# Reading a nanobody–transposase interface through its substitutions

The starting design is a 115-residue nanobody modelled against a transposase from Hyphomicrobiales. Every structure and binding outcome here is computed, not measured.

Target: MGTLRRDNPPSSDAAILLKDAARIAGRSVTWIRDHRQFGPLVPTEINGRQAITAESLYALLREKRKRPSIYLAVDNTK

Starting nanobody: EVQLVESGGGLVQAGESLRLSCAASGSLSDFTLLGWYRQPPGKQREGVAAITSGGIARYAESVKGRFAISKANAKNTVYLQMNSLRPEDTAVYYCKVYDFYGEYWGQGTQVTVSS

This is the structural model for those sequences.
């Protein structure tokens, strides 16, 4: 995964289908769909199929790194 | 762990207003999306209104201009003001919180709008 440059627009037109976004984010498709509908994920389409922009997905994942929760390690439902 | 309790539902006549409240009894830190969902009789659950962590409110098209979502930070409470209610707004209304790793639902509150 490349780092987006702050002073250049990323390939923000890149679109990711909801199921692929869910896999990348490690979340459910429902999580992605709701964040597409209400934000902060930005809706787009691939051949009429619901998608989100890559820029919005990676921006959200970058926000996660800034406020980490040790979700799998601490909320370890072991 | 976050527990969510909805209140404010009831039976009202079309055109009236109702205010729903969702009180969180745990910490509401690091949420990504805070909002209201509803399930009309015999239909699938649908999103109604939500607030992002950045404070941006969004609405389903069917409720824009009639409903307003707000968050009282000091009270750890989310509100849904529902104006100009219609019979098609009849549903069980749920409060839902997403964080980066999961989701929390309330038990739901019934809203019934009669004509």
């Amino acid at each position: 995964m490349g780092t987006l440059r702050r002073d250049n627009p990323p390939s923000s037109d890149a679109a990711i289908l909801l199921k692929d976004a869910a896999r990348i984010a490690g979340r459910s498709v429902t999580w992605i769909r709701d964040h597409r509908q209400f934000g902060p994920l930005v809706p787009t389409e691939i051949n009429g199929r619901q998608a989100i922009t890559a820029e919005s997905l990676y921006a959200l994942l970058r926000e996660k790194r800034k406020r980490p929760s040790i979700y799998l390690a601490v909320d370890n439902t072991k | 762990e976050v527990q969510l309790v909805e209140s404010g539902g009831g039976l009202v006549q079309a055109g009236e207003s109702l205010r729903l409240s969702c009180a969180a009894s745990g910490s509401l830190s690091d949420f990504t999306l805070l909002g209201w969902y509803r399930q009309p009789p015999g239909k699938q659950r649908e999103g109604v209104a939500a607030i992002t962590s950045g404070g941006i409110a969004r609405y389903a098209e069917s409720v824009k201009g009639r409903f307003a979502i707000s968050k009282a930070n000091a009270k750890n409470t989310v509100y849904l003001q529902m104006n100009s209610l219609r019979p098609e707004d009849t549903a069980v209304y749920y409060c839902k919180v997403y964080d980066f790793y999961g989701e929390y639902w309330g038990q739901g509150t019934q809203v019934t709008v009669s004509s």

Numbering runs sequentially along each chain, without an antibody scheme. The binder's T32 and L33 in CDR1, framework Y37, and Y98 in CDR3 gather around a target helix bearing W31, D34, H35 and F38. Target D34 forms hydrogen bonds with binder Y37 and Y98 and a salt bridge with binder K96. CDR2 covers target F38 and G39, while binder F100 and Y101 reach a second helix around target K64. This design is the first running best.

## 1. Positions 32 and 98

Relative to the running best, T to P at position 32 with Y to L at position 98 makes the predicted interaction much weaker. Binder T32 hydrogen-bonds to target H35, and binder Y98 to target D34. Neither new side chain can do so, which may explain why the mutant cannot be placed reliably.

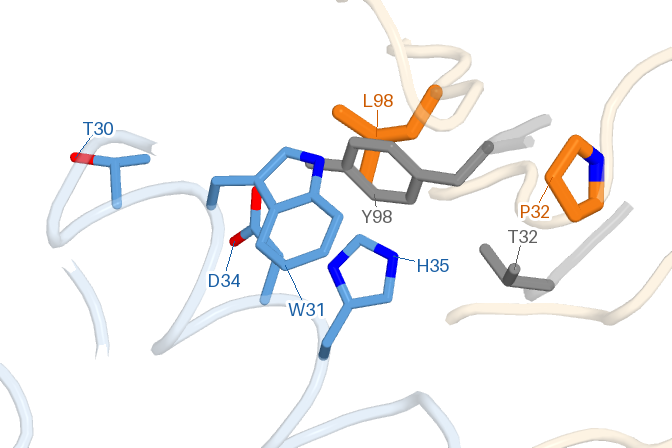
Substitutions to P32 and L98 near target W31, D34 and H35, with old side chains gray, new ones orange and target residues blue. Throughout, dashed lines are the polar contacts of just the one model drawn; the discussion ignores those that don't recur across predictions.

## 2. Positions 33 and 101

On this prediction, L to H at position 33 with Y to N at position 101 would make binding weaker. Binder L33 rests against target D34, H35 and F38, and binder Y101 against target K64. More polar replacements may suit these surfaces less well, though the mutant's pose is too uncertain to tell.

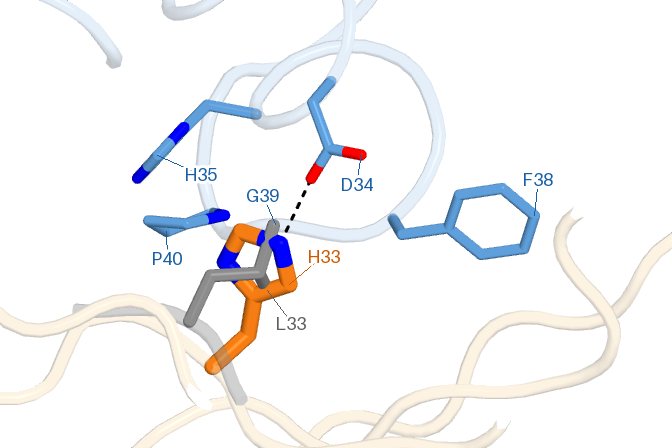
The substitution to H33 near target D34, H35 and F38.

## 3. Positions 59 and 99

Y to N at position 59 with D to M at position 99 leaves the binder's predicted hold tighter. Position 59, in CDR2, only grazes target F38 before and after. Position 99 loses its backbone hydrogen bond to target W31, and binder K96 loses its salt bridge, so the contacts do not explain the gain. Both substitutions enter the running best.

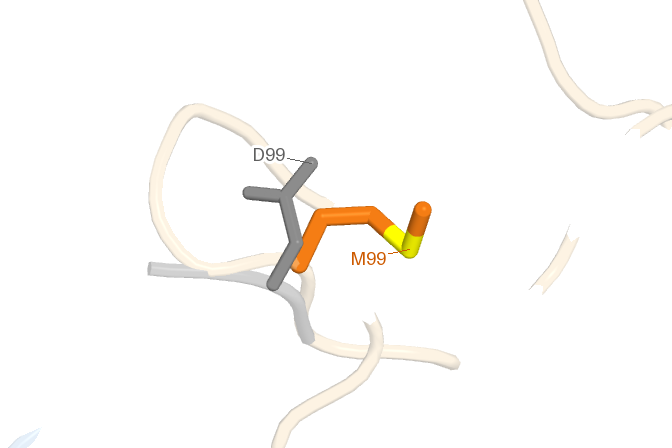
The substitution to M99, with no target residue close enough to draw.

## 4. Positions 33 and 53

L to D at position 33 with S to L at position 53 is predicted to render the binder far less potent. No dependable pose emerges. Binder S53 has no stable contact to lose, whereas an aspartate at 33 would trade nonpolar contact for a negative charge beside target D34, plausibly the greater problem.

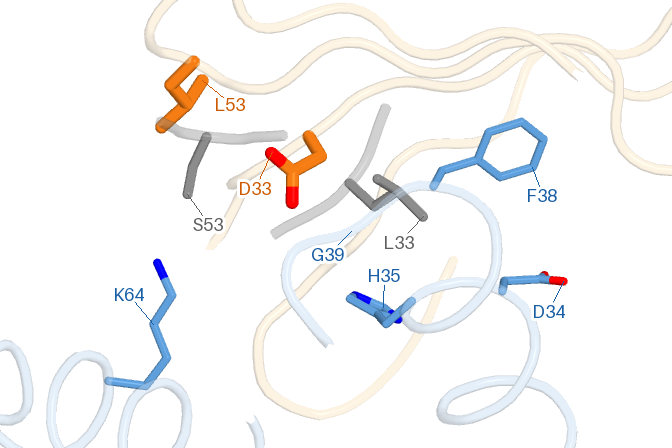
Substitutions to D33 and L53, laid onto the earlier pose, with target D34, H35, F38 and K64.

## 5. Positions 30, 98 and 99

The computed effect of D to E at position 30, Y to F at position 98 and M to D at position 99 is strongly negative. In the running best, binder D30 forms a salt bridge with target R67, which a longer acid might disturb. Phenylalanine at 98 lacks the hydroxyl that can bond to target D34. With the pose unresolved, both explanations remain tentative.

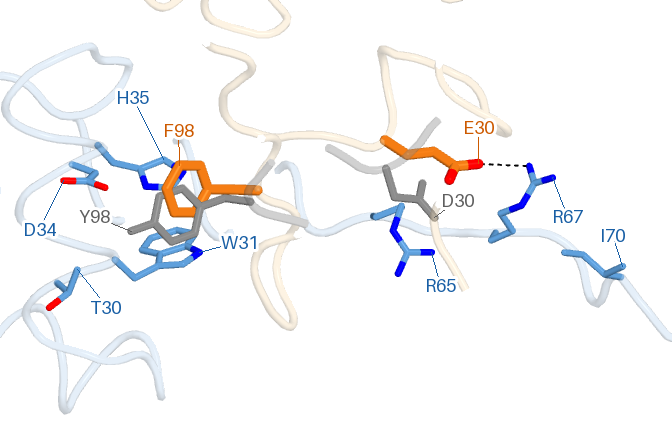
Substitutions to E30 and F98 with target W31, D34, H35 and R67.

## 6. Positions 29 and 32

S to A at position 29 with T to P at position 32 makes the modelled interaction much weaker, again without a trustworthy pose. Binder S29 only brushes target R67, but T32 lies against target W31 and hydrogen-bonds to target H35. Proline removes the hydroxyl and constrains the backbone, making it the likelier cause here and a suspect in mutant 1.

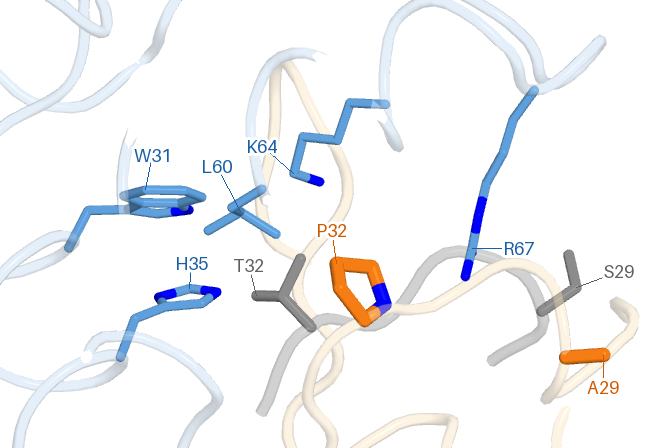
Substitutions to A29 and P32 with target W31, H35 and R67.

## 7. Positions 29, 98 and 101

On this prediction, S to N at position 29, Y to D at position 98 and Y to M at position 101 would weaken binding. Positions 29 and 101 touch the target only lightly, before and after. Binder D98 still meets target W31 and H35, but puts like charge beside target D34. Binder Y37 loses its hydrogen bond to D34, although K96 regains its salt bridge. Repulsion may contribute, but it is not isolated.

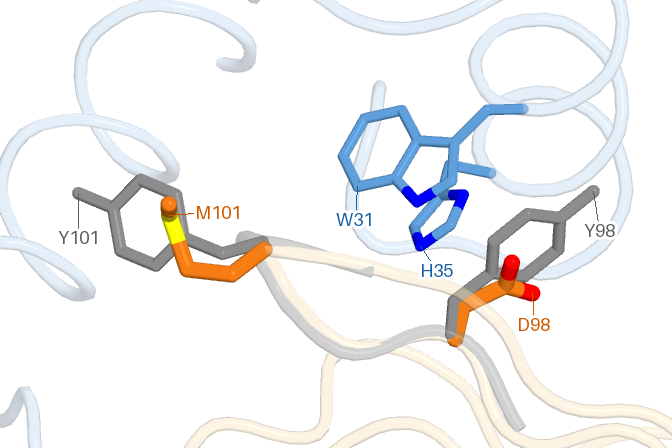
Substitutions to D98 and M101 with target W31 and H35, the old binder laid onto the new pose.

## 8. Positions 98 and 100

Y to H at position 98 with F to I at position 100 leaves the predicted hold looser. Binder H98 preserves the tyrosine's contacts. Binder I100 keeps a backbone hydrogen bond to target R27 and contact with target K64, but no longer reaches target W31 or L61. Losing the ring's broad surface may outweigh the bonds gained by binder F31 and K96.

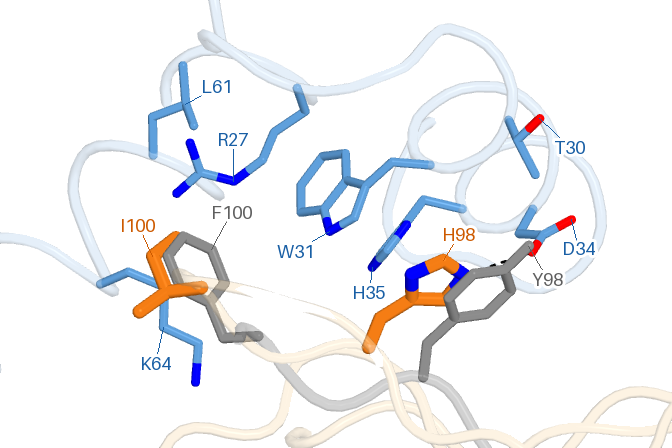
Substitutions to H98 and I100 with target R27, W31, D34, H35, L61 and K64.

## 9. Positions 30, 33 and 98

D to E at position 30, L to F at position 33 and Y to K at position 98 may render the binder less potent, the model predicts. Binder F33 extends to target G39, and K98 forms a salt bridge with target D34. However, K98 gives up target W31, E30 loses the salt bridge to target R67, and binder Y37 leaves D34 as binder E103 brings negative charge near it. An attractive new charge pair apparently cannot repay the surrounding losses.

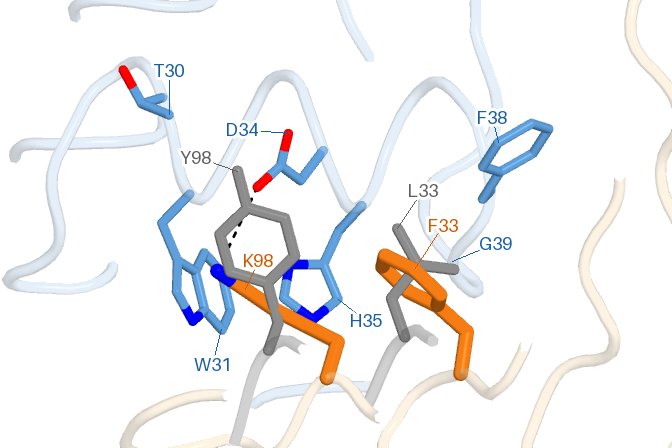
Substitutions to F33 and K98 with target W31, D34, H35, F38 and G39.

## 10. Positions 98 and 99

The predicted effect of Y to D at position 98 with M to D at position 99 is roughly neutral. Binder D98 again sits near target D34, and binder Y37 loses its hydrogen bond there. Backbone hydrogen bonds from binder D99 to target R27 and W31, plus the restored K96 salt bridge, may compensate. An acid at 98 is thus tolerable in some company, but the running best is unchanged.

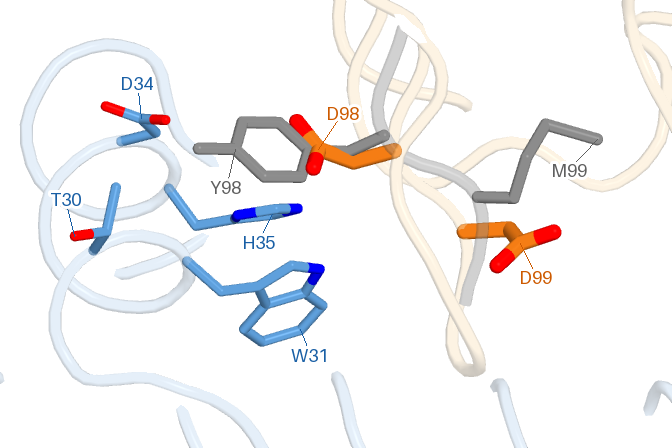
Substitutions to D98 and D99 with target T30, W31, D34 and H35.

## 11. Positions 29, 98 and 100

Relative to the running best, S to W at position 29, Y to N at position 98 and F to Y at position 100 make the predicted interaction stronger. Binder W29 settles against target P68, where serine offers little surface. The small, neutral N98 keeps the hydrogen bond to target D34 and contact with target W31 and H35, while binder K96 recovers its salt bridge.

Binder Y100 shifts from target R27, W31 and L61 to E63, K64 and R67. A ring with a polar tip plausibly suits these long, charged side chains. No substitution can take sole credit, and all three are carried forward.

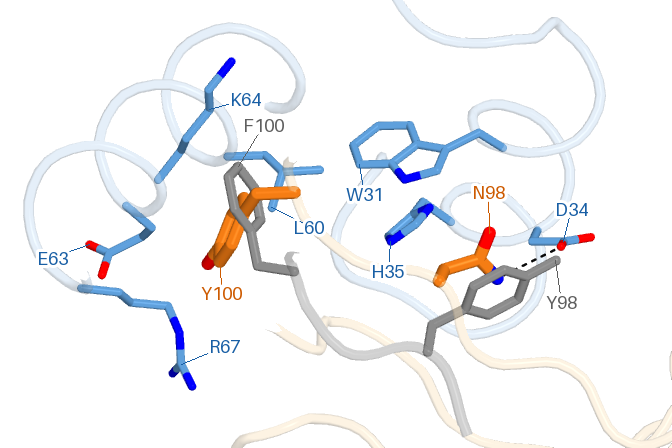
Substitutions to N98 and Y100 with target W31, D34, H35, E63, K64 and R67.

## 12. Positions 100 and 102

On this prediction, Y to F at position 100 with G to F at position 102 would make binding much weaker. The ring at 100 returns to target W31 and L61, and F102 finds no lasting contact. Binder Y101 loses target K64, and binder E103 loses target S28 and W31. Since earlier designs accommodate F100, replacing the flexible glycine may be what unsettles CDR3.

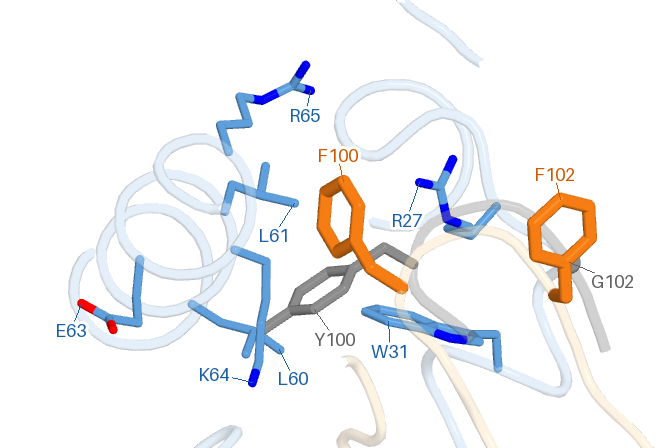
Substitutions to F100 and F102 with target R27, W31, L61, E63 and K64.

## 13. Positions 29, 99 and 101

W to S at position 29, M to D at position 99 and Y to D at position 101 leave the modelled hold far looser. Position 99 keeps the backbone hydrogen bond to target W31 that M99 makes in the running best. Binder D101 gains a salt bridge with target R27 but abandons target K64, while S29 loses target P68 and binder E103 loses target S28 and W31. The missing aromatic surfaces probably matter more than the added charge pair.

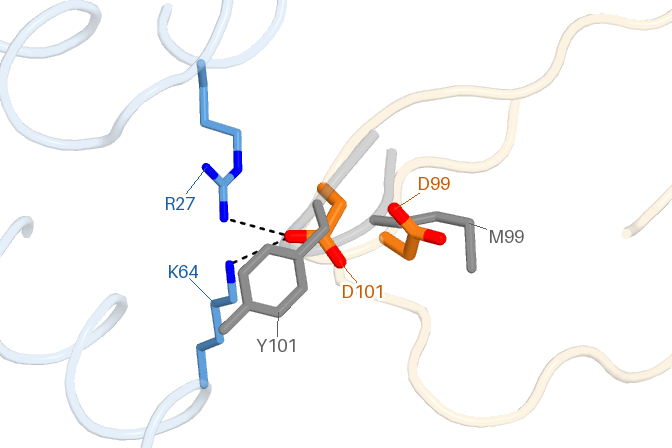
Substitutions to D99 and D101 with target R27 and K64.

## 14. Positions 99, 101 and 102

M to W at position 99, Y to D at position 101 and G to W at position 102 are predicted to render the binder far less potent. Binder D101 again exchanges target K64 for a salt bridge with R27. Neither tryptophan finds a firm contact, and both the backbone bond at 99 and binder N98's contact with target W31 disappear. The extra bulk seems to displace the loop.

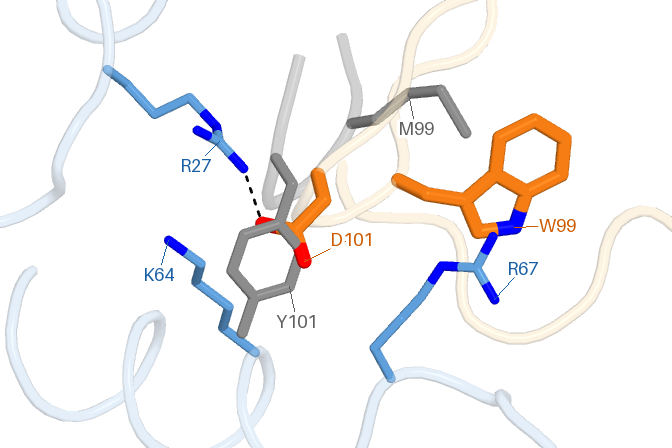
Substitutions to W99 and D101 with target R27, K64 and R67.

## 15. Positions 58 and 59

The computed effect of R to M at position 58 with N to M at position 59 is positive. Binder M58 lies against target F38, as the arginine does, and position 59 remains peripheral. Framework G47 gains a backbone hydrogen bond to target Q37, while binder L33 loses target G39. An uncharged, flexible methionine may suit the F38 ring better, though the substitutions are not separated. Both join the running best.

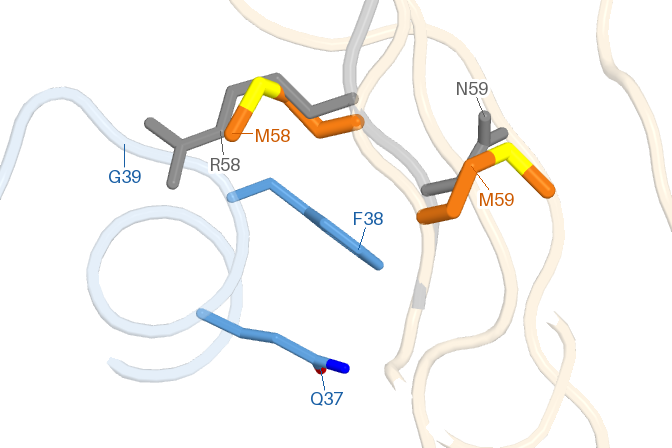
Substitutions to M58 and M59 with target Q37, F38 and G39.

## 16. Positions 30, 33 and 101

D to F at position 30, L to S at position 33 and Y to P at position 101 make the predicted interaction much weaker. The originals engage target R67, the D34–F38 patch and K64, respectively. Removing an acid, shrinking a hydrophobic side chain and stiffening CDR3 could each be costly, but the mutant has no reliable pose to distinguish them.

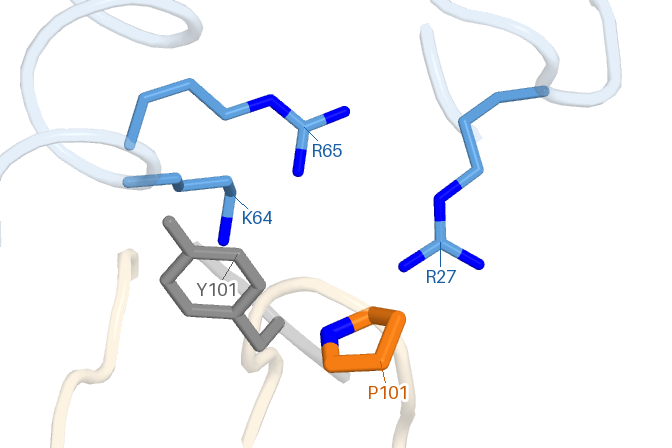
The substitution to P101 near target R27, K64 and R65.

## 17. Positions 101 and 102

On this prediction, Y to S at position 101 with G to I at position 102 would make binding much weaker. Binder Y101 leans on target K64 and hydrogen-bonds to its backbone, whereas S101 merely skims target R27 and I102 makes no stable contact. Binder W29, Y100 and E103 also lose contacts, suggesting a disturbance that spreads beyond the substituted pair.

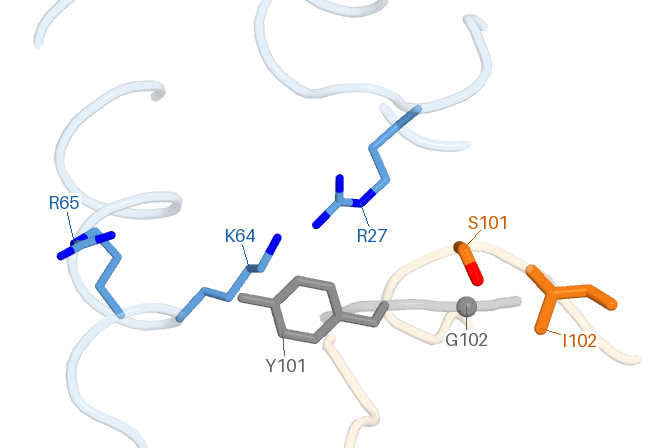
Substitutions to S101 and I102 with target R27, K64 and R65.

## What this target wants from a binder

The best design overall is mutant 15, predicted to bind far better than the start, with a confidently modelled interface. It carries W29, M58, M59, N98, M99 and Y100.

Final nanobody: EVQLVESGGGLVQAGESLRLSCAASGSLWDFTLLGWYRQPPGKQREGVAAITSGGIAMMAESVKGRFAISKANAKNTVYLQMNSLRPEDTAVYYCKVNMYYGEYWGQGTQVTVSS

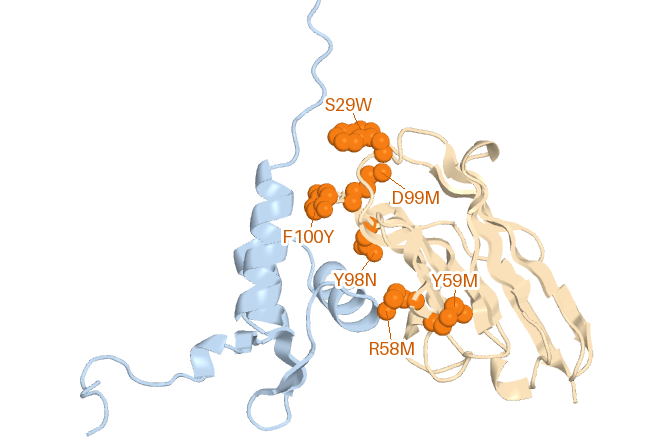
The final complex, target pale blue and binder pale orange, with side chains that differ from the start as orange spheres.

The predictions favor polar partners for target D34 and H35, supplied by binder T32, Y37, K96 and a neutral hydrogen-bonding residue at 98, best represented by asparagine. Around target F38 they favor nonpolar side chains: binder L33, A50 and M58. Along target E63, K64 and R67 they favor tyrosines at 100 and 101. Binder W29 adds a broad surface against target I70, D30 sits by target R67, and E103 pairs with target R27. Position 99 contributes through its backbone.

The predictions disfavor proline at 32, replacing D30, L33 or Y101, and bulk in place of G102, although each was tested only alongside other substitutions. They also caution against trading an aromatic contact for a salt bridge, since every mutant that does so is predicted to bind more weakly.